Student: The target is a DUF2188 domain-containing protein from an unclassified Luteibacter, possibly just one domain of it.

Target sequence: MTAVTIYVARPSTARGLWRMTTNGRAEQFHATEGEAMKAATWLARFLEDAGEEVVVKMEAADGHWEIMRS

Starting minibinder: MRSLRVEDTIGLIAEGGDPDAGPIATARFSFVVYEDGSVRMLSLDVEFAPSASERDRRDKRRDIEAEIAFLIAVARKILERRARQ

Computed backbone of the complex, before any changes:
């Protein structure tokens, strides 16, 4: 069984939006890192309660994906 | 009967749009899923940016409906698992 990965991506500019997406679903947008991570954490917990294995990854400032939850 | 309430706000961009330009659509919704699988939609408010074309509106309504359907399916699975515990 492949884990579900939730991606939280940094905006391209200082005024841009944080982006959240999962496996083929429409990309969602949030004003701040905190709001995006709250949404990702809520979705991760929701999916885990349904029996899914979930990984949350966040784009670090240097461009690498960092695991925030597993 | 057990139930699960879901409330969320999602922002979406136009396909191929500039993510820095902000969302083309925002949906705020709340629903309840019951143990028998039935769903009660409590609220659904969809707001489109003034720049949204008719195609954007239809495409994003479809995306919003798909997201809600996804969350309903997850909620049903949660309730099924709880019933087995």
């Amino acid at each position: 069984m492949t884990a579900v990965t939730i991606y939280v991506a940094r905006p391209s500019t200082a005024r841009g939006l944080w982006r959240m997406t999962t496996n083929g679903r429409a990309e969602q947008f949030h004003a701040t890192e905190g709001e995006a991570m709250k949404a990702a954490t809520w979705l991760a917990r929701f999916l885990e309660d349904a029996g899914e294995e979930v990984v949350v990854k966040m784009e670090a400032a240097d461009g690498h994906w960092e695991i925030m939850r597993s | 009967m057990r139930s699960l309430r879901v409330e969320d706000t999602i922002g979406l961009i136009a396909e191929g749009g500039d993510p820095d330009a902000g969302p083309i659509a925002t949906a705020r919704f709340s629903f309840v899923v019951y143990e028998d699988g039935s769903v009660r939609m409590l609220s659904l408010d969809v707001e489109f940016a003034p720049s949204a074309s008719e195609r954007d509106r239809r495409d994003k309504r479809r995306d919003i409906e798909a997201e809600i359907a996804f969350l309903i399916a997850v909620a049903r699975k949660i309730l099924e698992r709880r019933a087995r515990q």

All the structures, gains, losses and ties described here are computed, not measured.

The binder's loop residue Ile13 rests on target Phe29, while its helix residue Arg81 hydrogen-bonds to the backbone of target Asp49 and touches Ala50 and Gly51. How do Ile13→Leu and Arg81→Tyr together alter recognition of the target?

Tutor: Predicted recognition worsens sharply. The variant cannot be placed reliably on the target, so there are no new contacts to interpret, and neither mutation can be singled out. The starting design remains the parent, the design we build on and compare against.

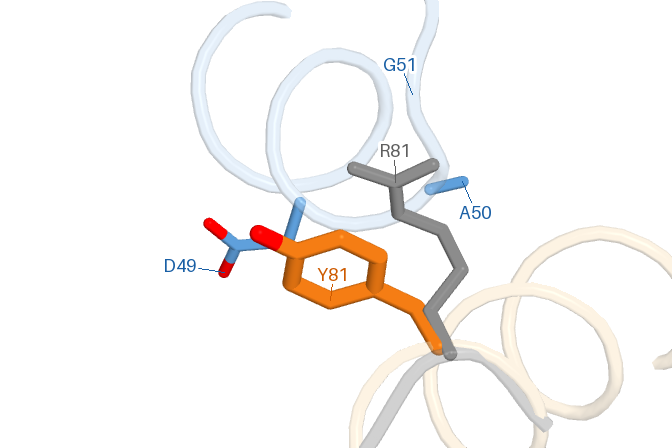
Arg81→Tyr overlaid on the parent's pose, with the old side chain gray, the new one orange, and target Asp49, Ala50 and Gly51 blue. Dashes in these pictures mark polar contacts in a single prediction; only those that persist from model to model count as bonds in the text.

Student: Leu4, on the binder's first strand, only grazes target Phe46. Would Leu4→Phe be worth keeping?

Tutor: No, predicted binding declines. The new ring lies against Phe46, and binder Ala75 now meets that residue too. These added contacts do not explain the loss.

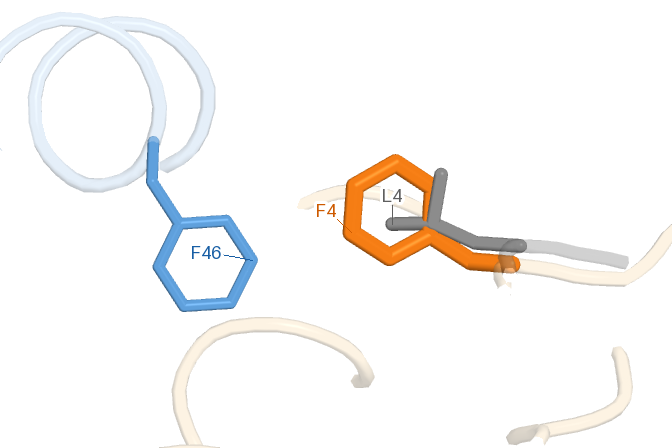
Leu4→Phe beside target Phe46.

Student: Phe70, on the binder's helix, leans against target Arg25. Is Phe70→Tyr expected to increase affinity?

Tutor: No, little change is expected. Tyrosine sits against Arg25 as well, which suggests that the ring makes the contact and the hydroxyl adds little. The parent keeps Phe70.

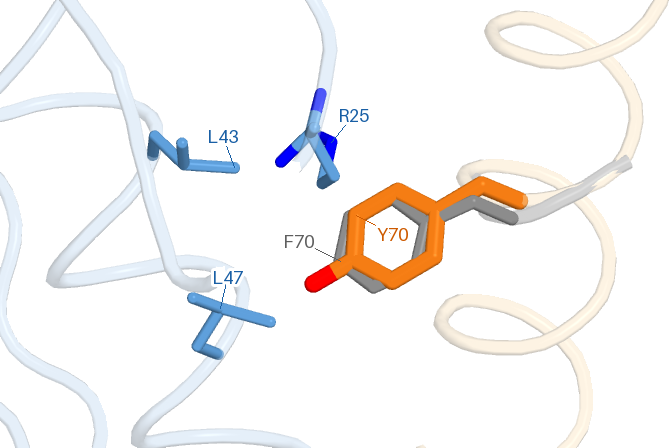
Phe70→Tyr with target Arg25, Leu43 and Leu47.

Student: The binder's strand residue Val6 contacts Trp42 and Phe46 on the target's helix. If the Val6→Tyr variant were built, would it beat the parent?

Tutor: Probably not; it is predicted to fall short. Tyrosine touches both rings, but the backbone hydrogen bond of binder Gly11 moves from target Phe29 to Glu27. Binder Ile10 trades target Gln28 for Ala26, binder Asp8 bonds to Gln28, and binder Asp63 leaves Ala26. The larger side chain may push the strand out of its original pairing.

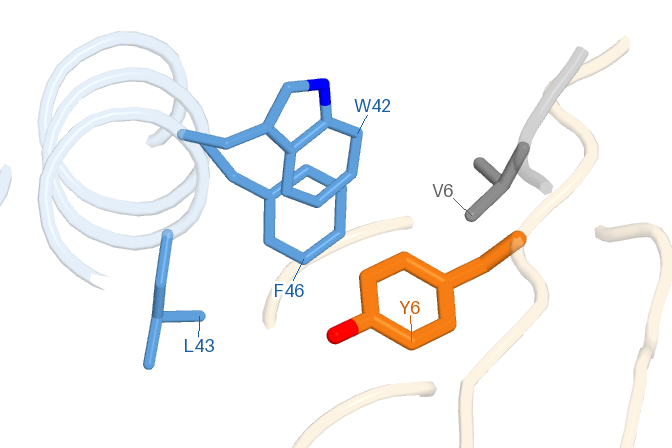
Val6→Tyr with target Trp42, Leu43 and Phe46.

Student: On the binder's helix, Val74 contacts target Phe46 and Leu47, and Ala75 just brushes Phe46. I'm thinking about Val74→Ile with Ala75→Val. Worth it?

Tutor: Probably not; binding is predicted to fall steeply. Ile74 retains both partners and Val75 presses on Phe46, but binder Val6 loses target Trp42, and binder Gly11 again switches from target Phe29 to Glu27. The combined bulk may shift the binder across the target's helix, though the separate effects are unknown.

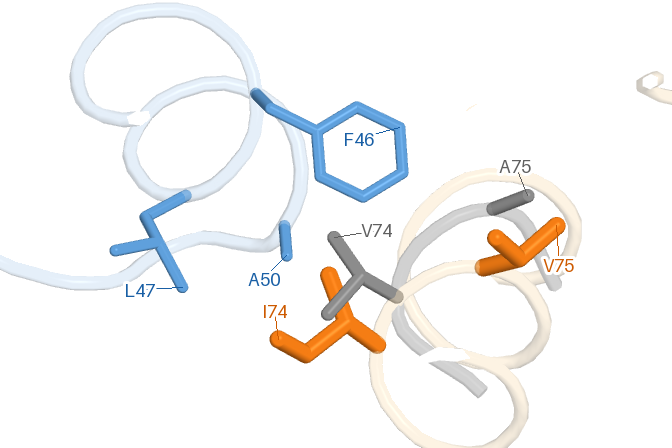
Val74→Ile and Ala75→Val with target Phe46, Leu47 and Ala50.

Student: Binder Lys77, further along the helix, touches target Ala50 and forms a salt bridge with Glu52. How does Lys77→Arg alter recognition?

Tutor: Recognition is predicted to improve, and this variant becomes the parent. Arginine has the same two partners, so the contacts alone do not show why. Its broad guanidinium group may meet the glutamate with better geometry than lysine's amine does.

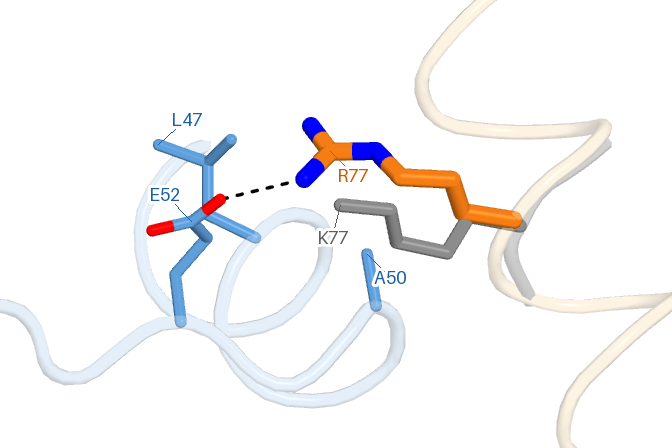
Lys77→Arg with target Leu47, Ala50 and Glu52.

Student: The binder's strand residue Asp8 scarcely reaches target Trp42, and its loop residue Pro23 only skims target Leu17. Would Asp8→Asn with Pro23→Leu be worth adopting?

Tutor: Yes, modelled binding improves, and both join Arg77 in the parent. Asn8 settles against Trp42 and Leu23 against Leu17, although binder Asp20 loses touch with target Gly16. A neutral amide may sit beside an aromatic ring more easily than a charge does, and leucine offers leucine a nonpolar surface. Either or both could account for the gain.

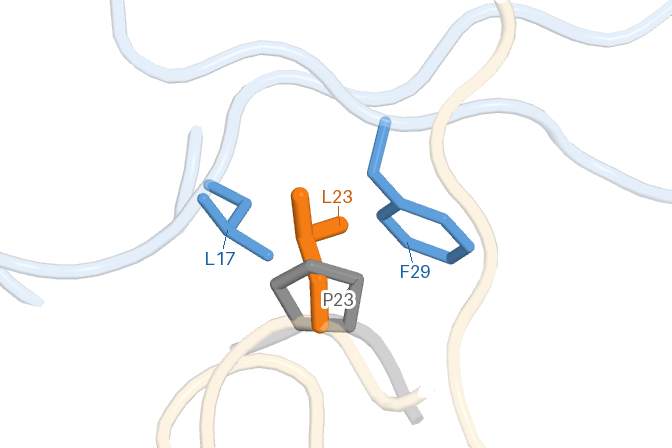
Pro23→Leu with target Leu17 and Phe29.

Student: Leu71, on the binder's helix, lies against target Trp42 and Phe46. Is Leu71→Phe expected to raise affinity?

Tutor: No, a decrease is expected. Phenylalanine keeps both partners and adds target Leu43, while binder Asp63 comes away from target Ala26. Fitting the ring in may disturb how the rest of the helix sits.

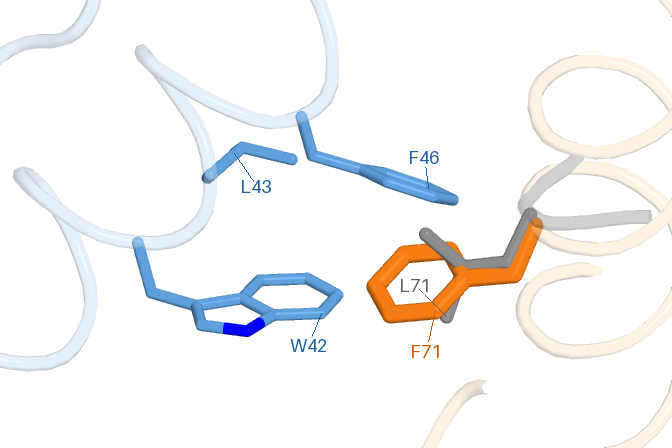
Leu71→Phe with target Trp42, Leu43 and Phe46.

Student: The binder's loop residue Asp20 touches and hydrogen-bonds to target Thr13, while its Arg77 contacts target Ala50 and pairs with Glu52. Would a variant with Asp20→Glu and Arg77→Met beat the parent?

Tutor: Probably not; they are predicted to be about even, so the parent stands. Glu20 bonds to both target Ser12 and Thr13, while Met77 keeps Ala50 but has no salt bridge. A gain in the loop might offset a loss on the helix, or both effects might be small.

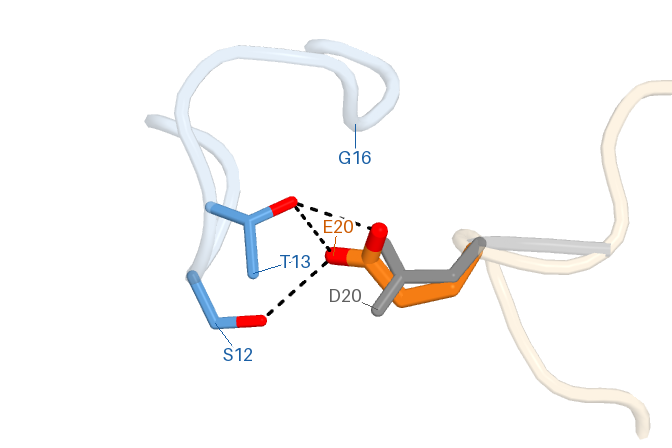
Asp20→Glu with target Ser12, Thr13 and Gly16.

Student: With binder Asp20 bonded to target Thr13 and binder Leu23 resting on target Leu17, is Asp20→Phe plus Leu23→Lys worth it?

Tutor: Probably not; binding is predicted to fall. Phe20 touches target Thr13 and Gly16 without the hydrogen bond, Lys23 only grazes target Leu17 and Phe29, and binder Pro19 loses Phe29. Giving up the polar bond, the nonpolar packing or both could be responsible.

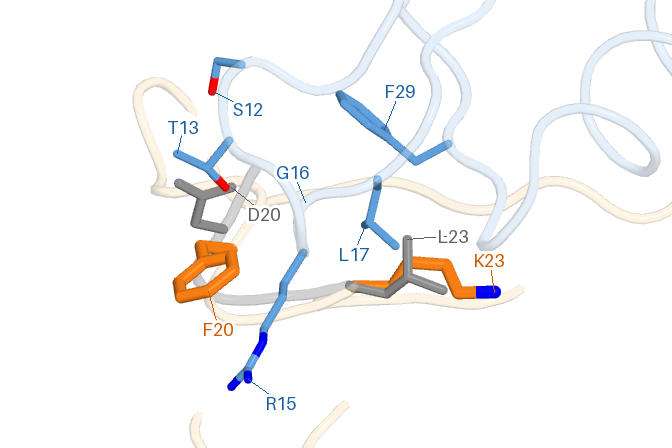
Asp20→Phe and Leu23→Lys with target Thr13, Gly16, Leu17, Phe29 and neighbouring residues.

Student: Binder Leu4 lies at the fringe of target Phe46, and binder Leu71 spans target Trp42 and Phe46. How does pairing Leu4→Phe with Leu71→Val alter recognition?

Tutor: Computed recognition worsens. Both new side chains contact Phe46, but Val71 misses Trp42, and binder Asp63 loses target Ala26. Valine may be too short to cover both rings. However, Leu4→Phe was unfavorable alone, so the decline cannot be pinned on valine.

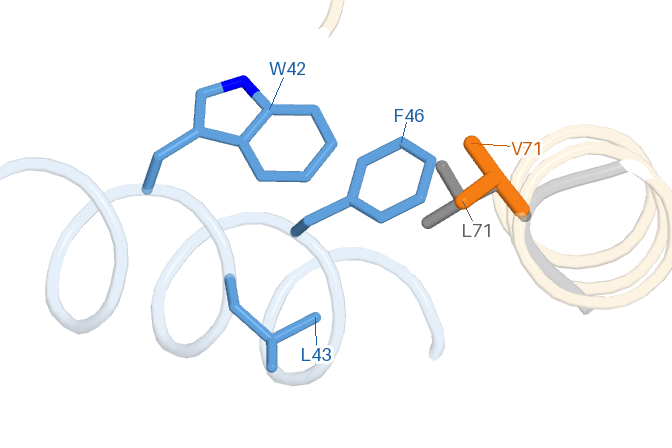
Leu71→Val with target Trp42, Leu43 and Phe46.

Student: On the binder's helix, Glu67 forms a salt bridge with target Arg25 and a hydrogen bond with Gln28, while binder Ile78 contacts target Phe46, Asp49 and Ala50. Would Glu67→Asp with Ile78→Met be worth keeping?

Tutor: No, predicted binding declines. Both positions keep their partners, but binder Arg81 loses its bond to the backbone of target Asp49. Reaching those partners with a shorter acid and a longer, more flexible methionine may strain the fit, though neither mutation is isolated here.

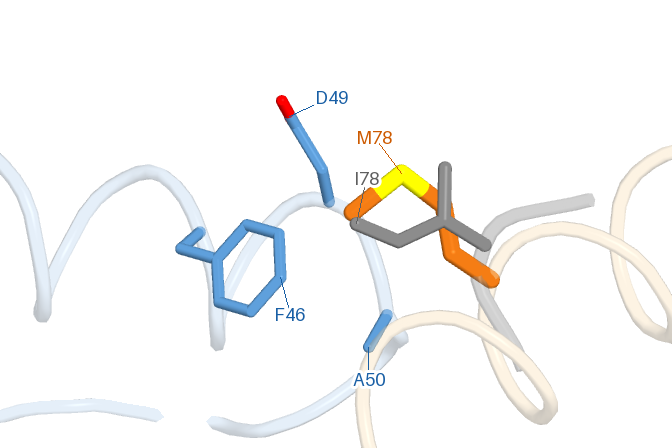
Ile78→Met with target Phe46, Asp49 and Ala50.

Student: Glu7, on the binder's strand, makes only glancing contact with target Trp42. Is Glu7→Pro expected to increase affinity?

Tutor: No, essentially no change is expected, and Glu7 stays. Proline is just as marginal to the interface. It often disrupts strands because it lacks a backbone NH, but this position appears to tolerate it.

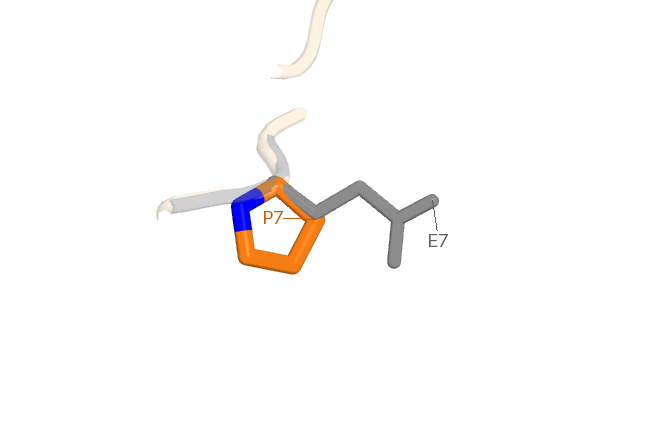
Glu7→Pro, with no target residue near enough to be drawn.

Student: In the binder's loop, Ile13 sits against target Phe29. Assuming the Ile13→Phe variant were built, would it outdo the parent?

Tutor: Probably not; it is predicted to fall far short. Phe13 still contacts Phe29, but binder Pro19 no longer does. A broad, rigid ring may fit poorly where the loop gathers around that target residue.

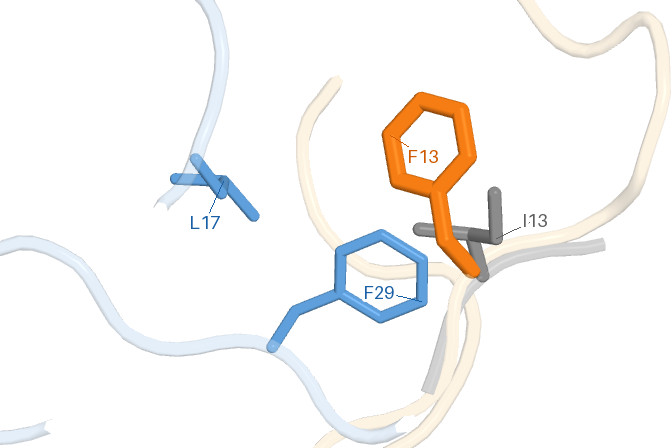
Ile13→Phe with target Leu17 and Phe29.

Student: Besides Ile13 on target Phe29, the binder's loop has Gly22, which hardly meets target Leu17. What about Ile13→Arg with Gly22→Asp? Worth it?

Tutor: Not for binding; little change is expected, and neither is carried forward. Arg13 lies against Phe29, and Asp22 finds no lasting partner. Binder Pro19 loses Phe29 here too, so that loss alone seems unable to explain the phenylalanine result. Arginine's flexible chain may adapt where a ring cannot, unless Asp22 is compensating.

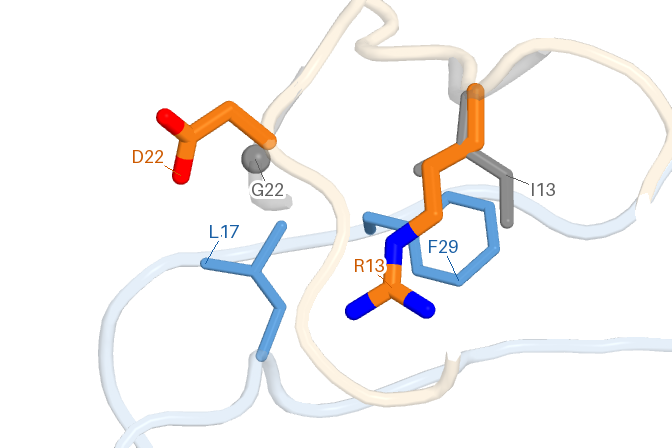
Ile13→Arg and Gly22→Asp with target Leu17 and Phe29.

Student: The binder's helix residue Ile78 touches target Phe46, Asp49 and Ala50. How does Ile78→Gln alter recognition?

Tutor: Predicted recognition is about the same, so Ile78 remains. Glutamine keeps those contacts and adds a hydrogen bond to the backbone of Phe46. That bond may only repay the cost of taking a polar amide out of water.

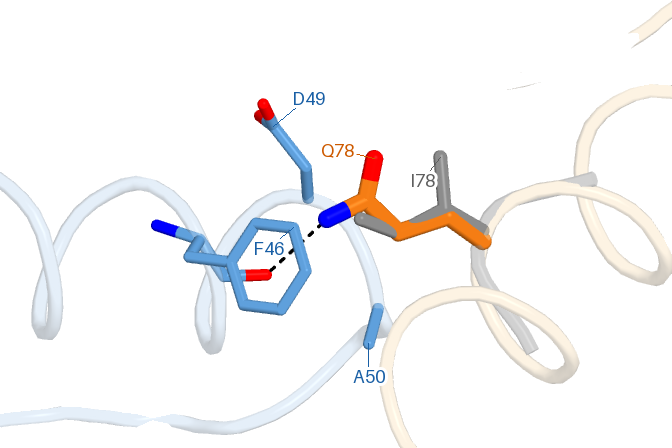
Ile78→Gln with target Phe46, Asp49 and Ala50.

Student: Binder Ile13 meets target Phe29, and binder Val74 meets target Phe46 and Leu47. If Ile13→Tyr and Val74→Tyr were adopted, would they be worth keeping?

Tutor: No, modelled binding declines greatly. Tyr13 touches target Leu17 as well as Phe29, and Tyr74 extends to target Ala50 and hydrogen-bonds to Glu52. Yet binder Asn8 loses target Trp42, and binder Gly11 loses its backbone bond to Phe29. The new contacts seem to come at the strand's expense.

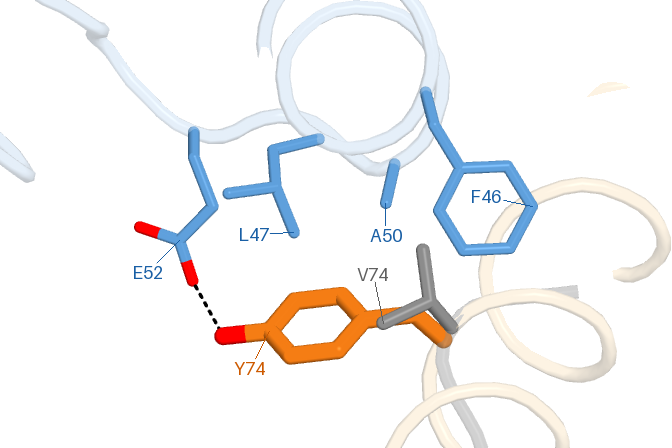
Val74→Tyr in the double variant, with target Phe46, Leu47, Ala50 and Glu52.

Student: Is Val74→Tyr alone, at that same contact with target Phe46 and Leu47, expected to increase affinity?

Tutor: No, it is expected to match the parent, which keeps valine. Tyr74 again adds target Ala50 and the bond to Glu52, and this time the strand's contacts survive. That points to Ile13→Tyr, alone or in combination, as the likely trouble in the previous variant, consistent with Ile13→Phe.

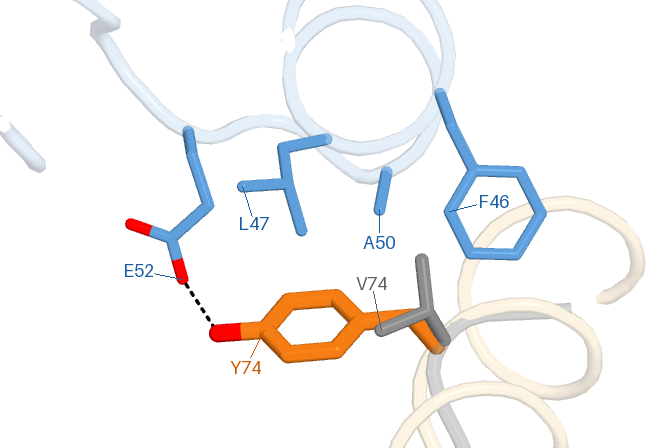
Val74→Tyr alone, with target Phe46, Leu47, Ala50 and Glu52.

Student: Arg81, on the binder's helix, bonds to the backbone of target Asp49 and touches Ala50 and Gly51. I'm considering Arg81→Val. Worth it?

Tutor: Not for binding; no real change is expected, and Arg81 stays. Valine retains only Ala50, while binder Asp20 gains a hydrogen bond to target Ser12. Arginine's backbone bond appears dispensable, which also makes its loss a doubtful explanation for the decline with Glu67→Asp and Ile78→Met.

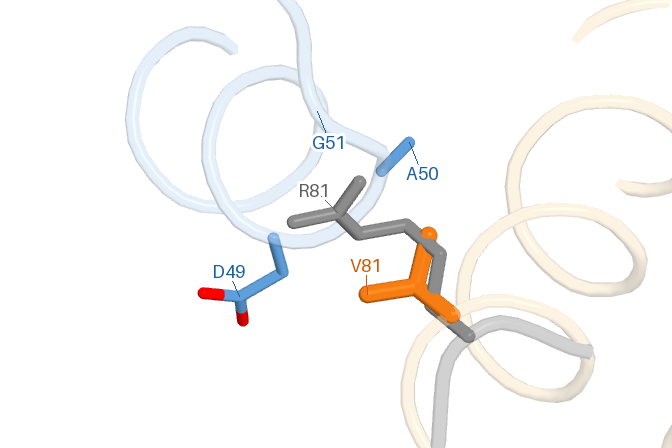
Arg81→Val with target Asp49, Ala50 and Gly51.

Student: Which design comes out best overall?

Tutor: The one carrying Asp8→Asn, Pro23→Leu and Lys77→Arg. It is predicted to bind far better than the starting design, and its interface is modelled with confidence.

Its sequence: MRSLRVENTIGLIAEGGDPDAGLIATARFSFVVYEDGSVRMLSLDVEFAPSASERDRRDKRRDIEAEIAFLIAVARRILERRARQ

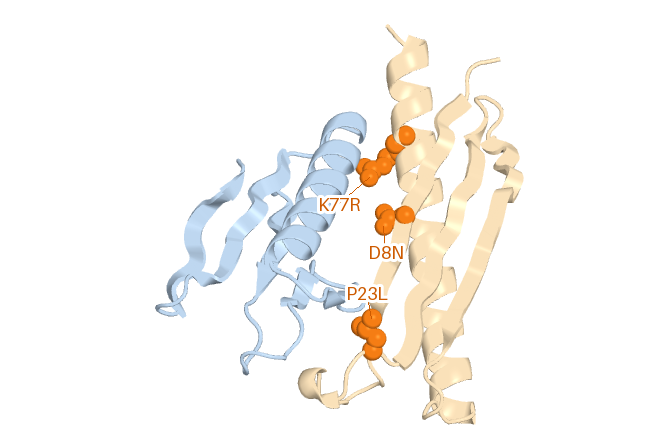
The whole final complex, with the target pale blue, the binder pale orange, and binder Asn8, Leu23 and Arg77 as orange spheres.

Student: What does this target want from a binder?

Tutor: The predictions favor modest aliphatic side chains over target Trp42, Phe46 and Leu47, supplied by binder Val6, Leu71, Val74 and Ile78, although 74 accepts tyrosine and 78 accepts glutamine. They also favor a strand paired through the backbones of binder Gly11 and target Phe29, with binder Ile13 against that residue's ring.

Around this core, they prefer arginine to lysine at binder position 77, facing target Glu52. They also favor the combination of a neutral amide at 8, by target Trp42, and leucine at 23, on target Leu17. The best design retains an acid at 20 for target Thr13, and an acid at 67 and an aromatic ring at 70 for target Arg25. Binder positions 7 and 81 look more forgiving.

The predictions argue against aromatic rings at binder positions 4, 6, 71 and especially 13, and against isoleucine at 74 combined with valine at 75. Extra contacts often bring no predicted gain here, so favor side chains that fill the available space while leaving the strand pairing in place.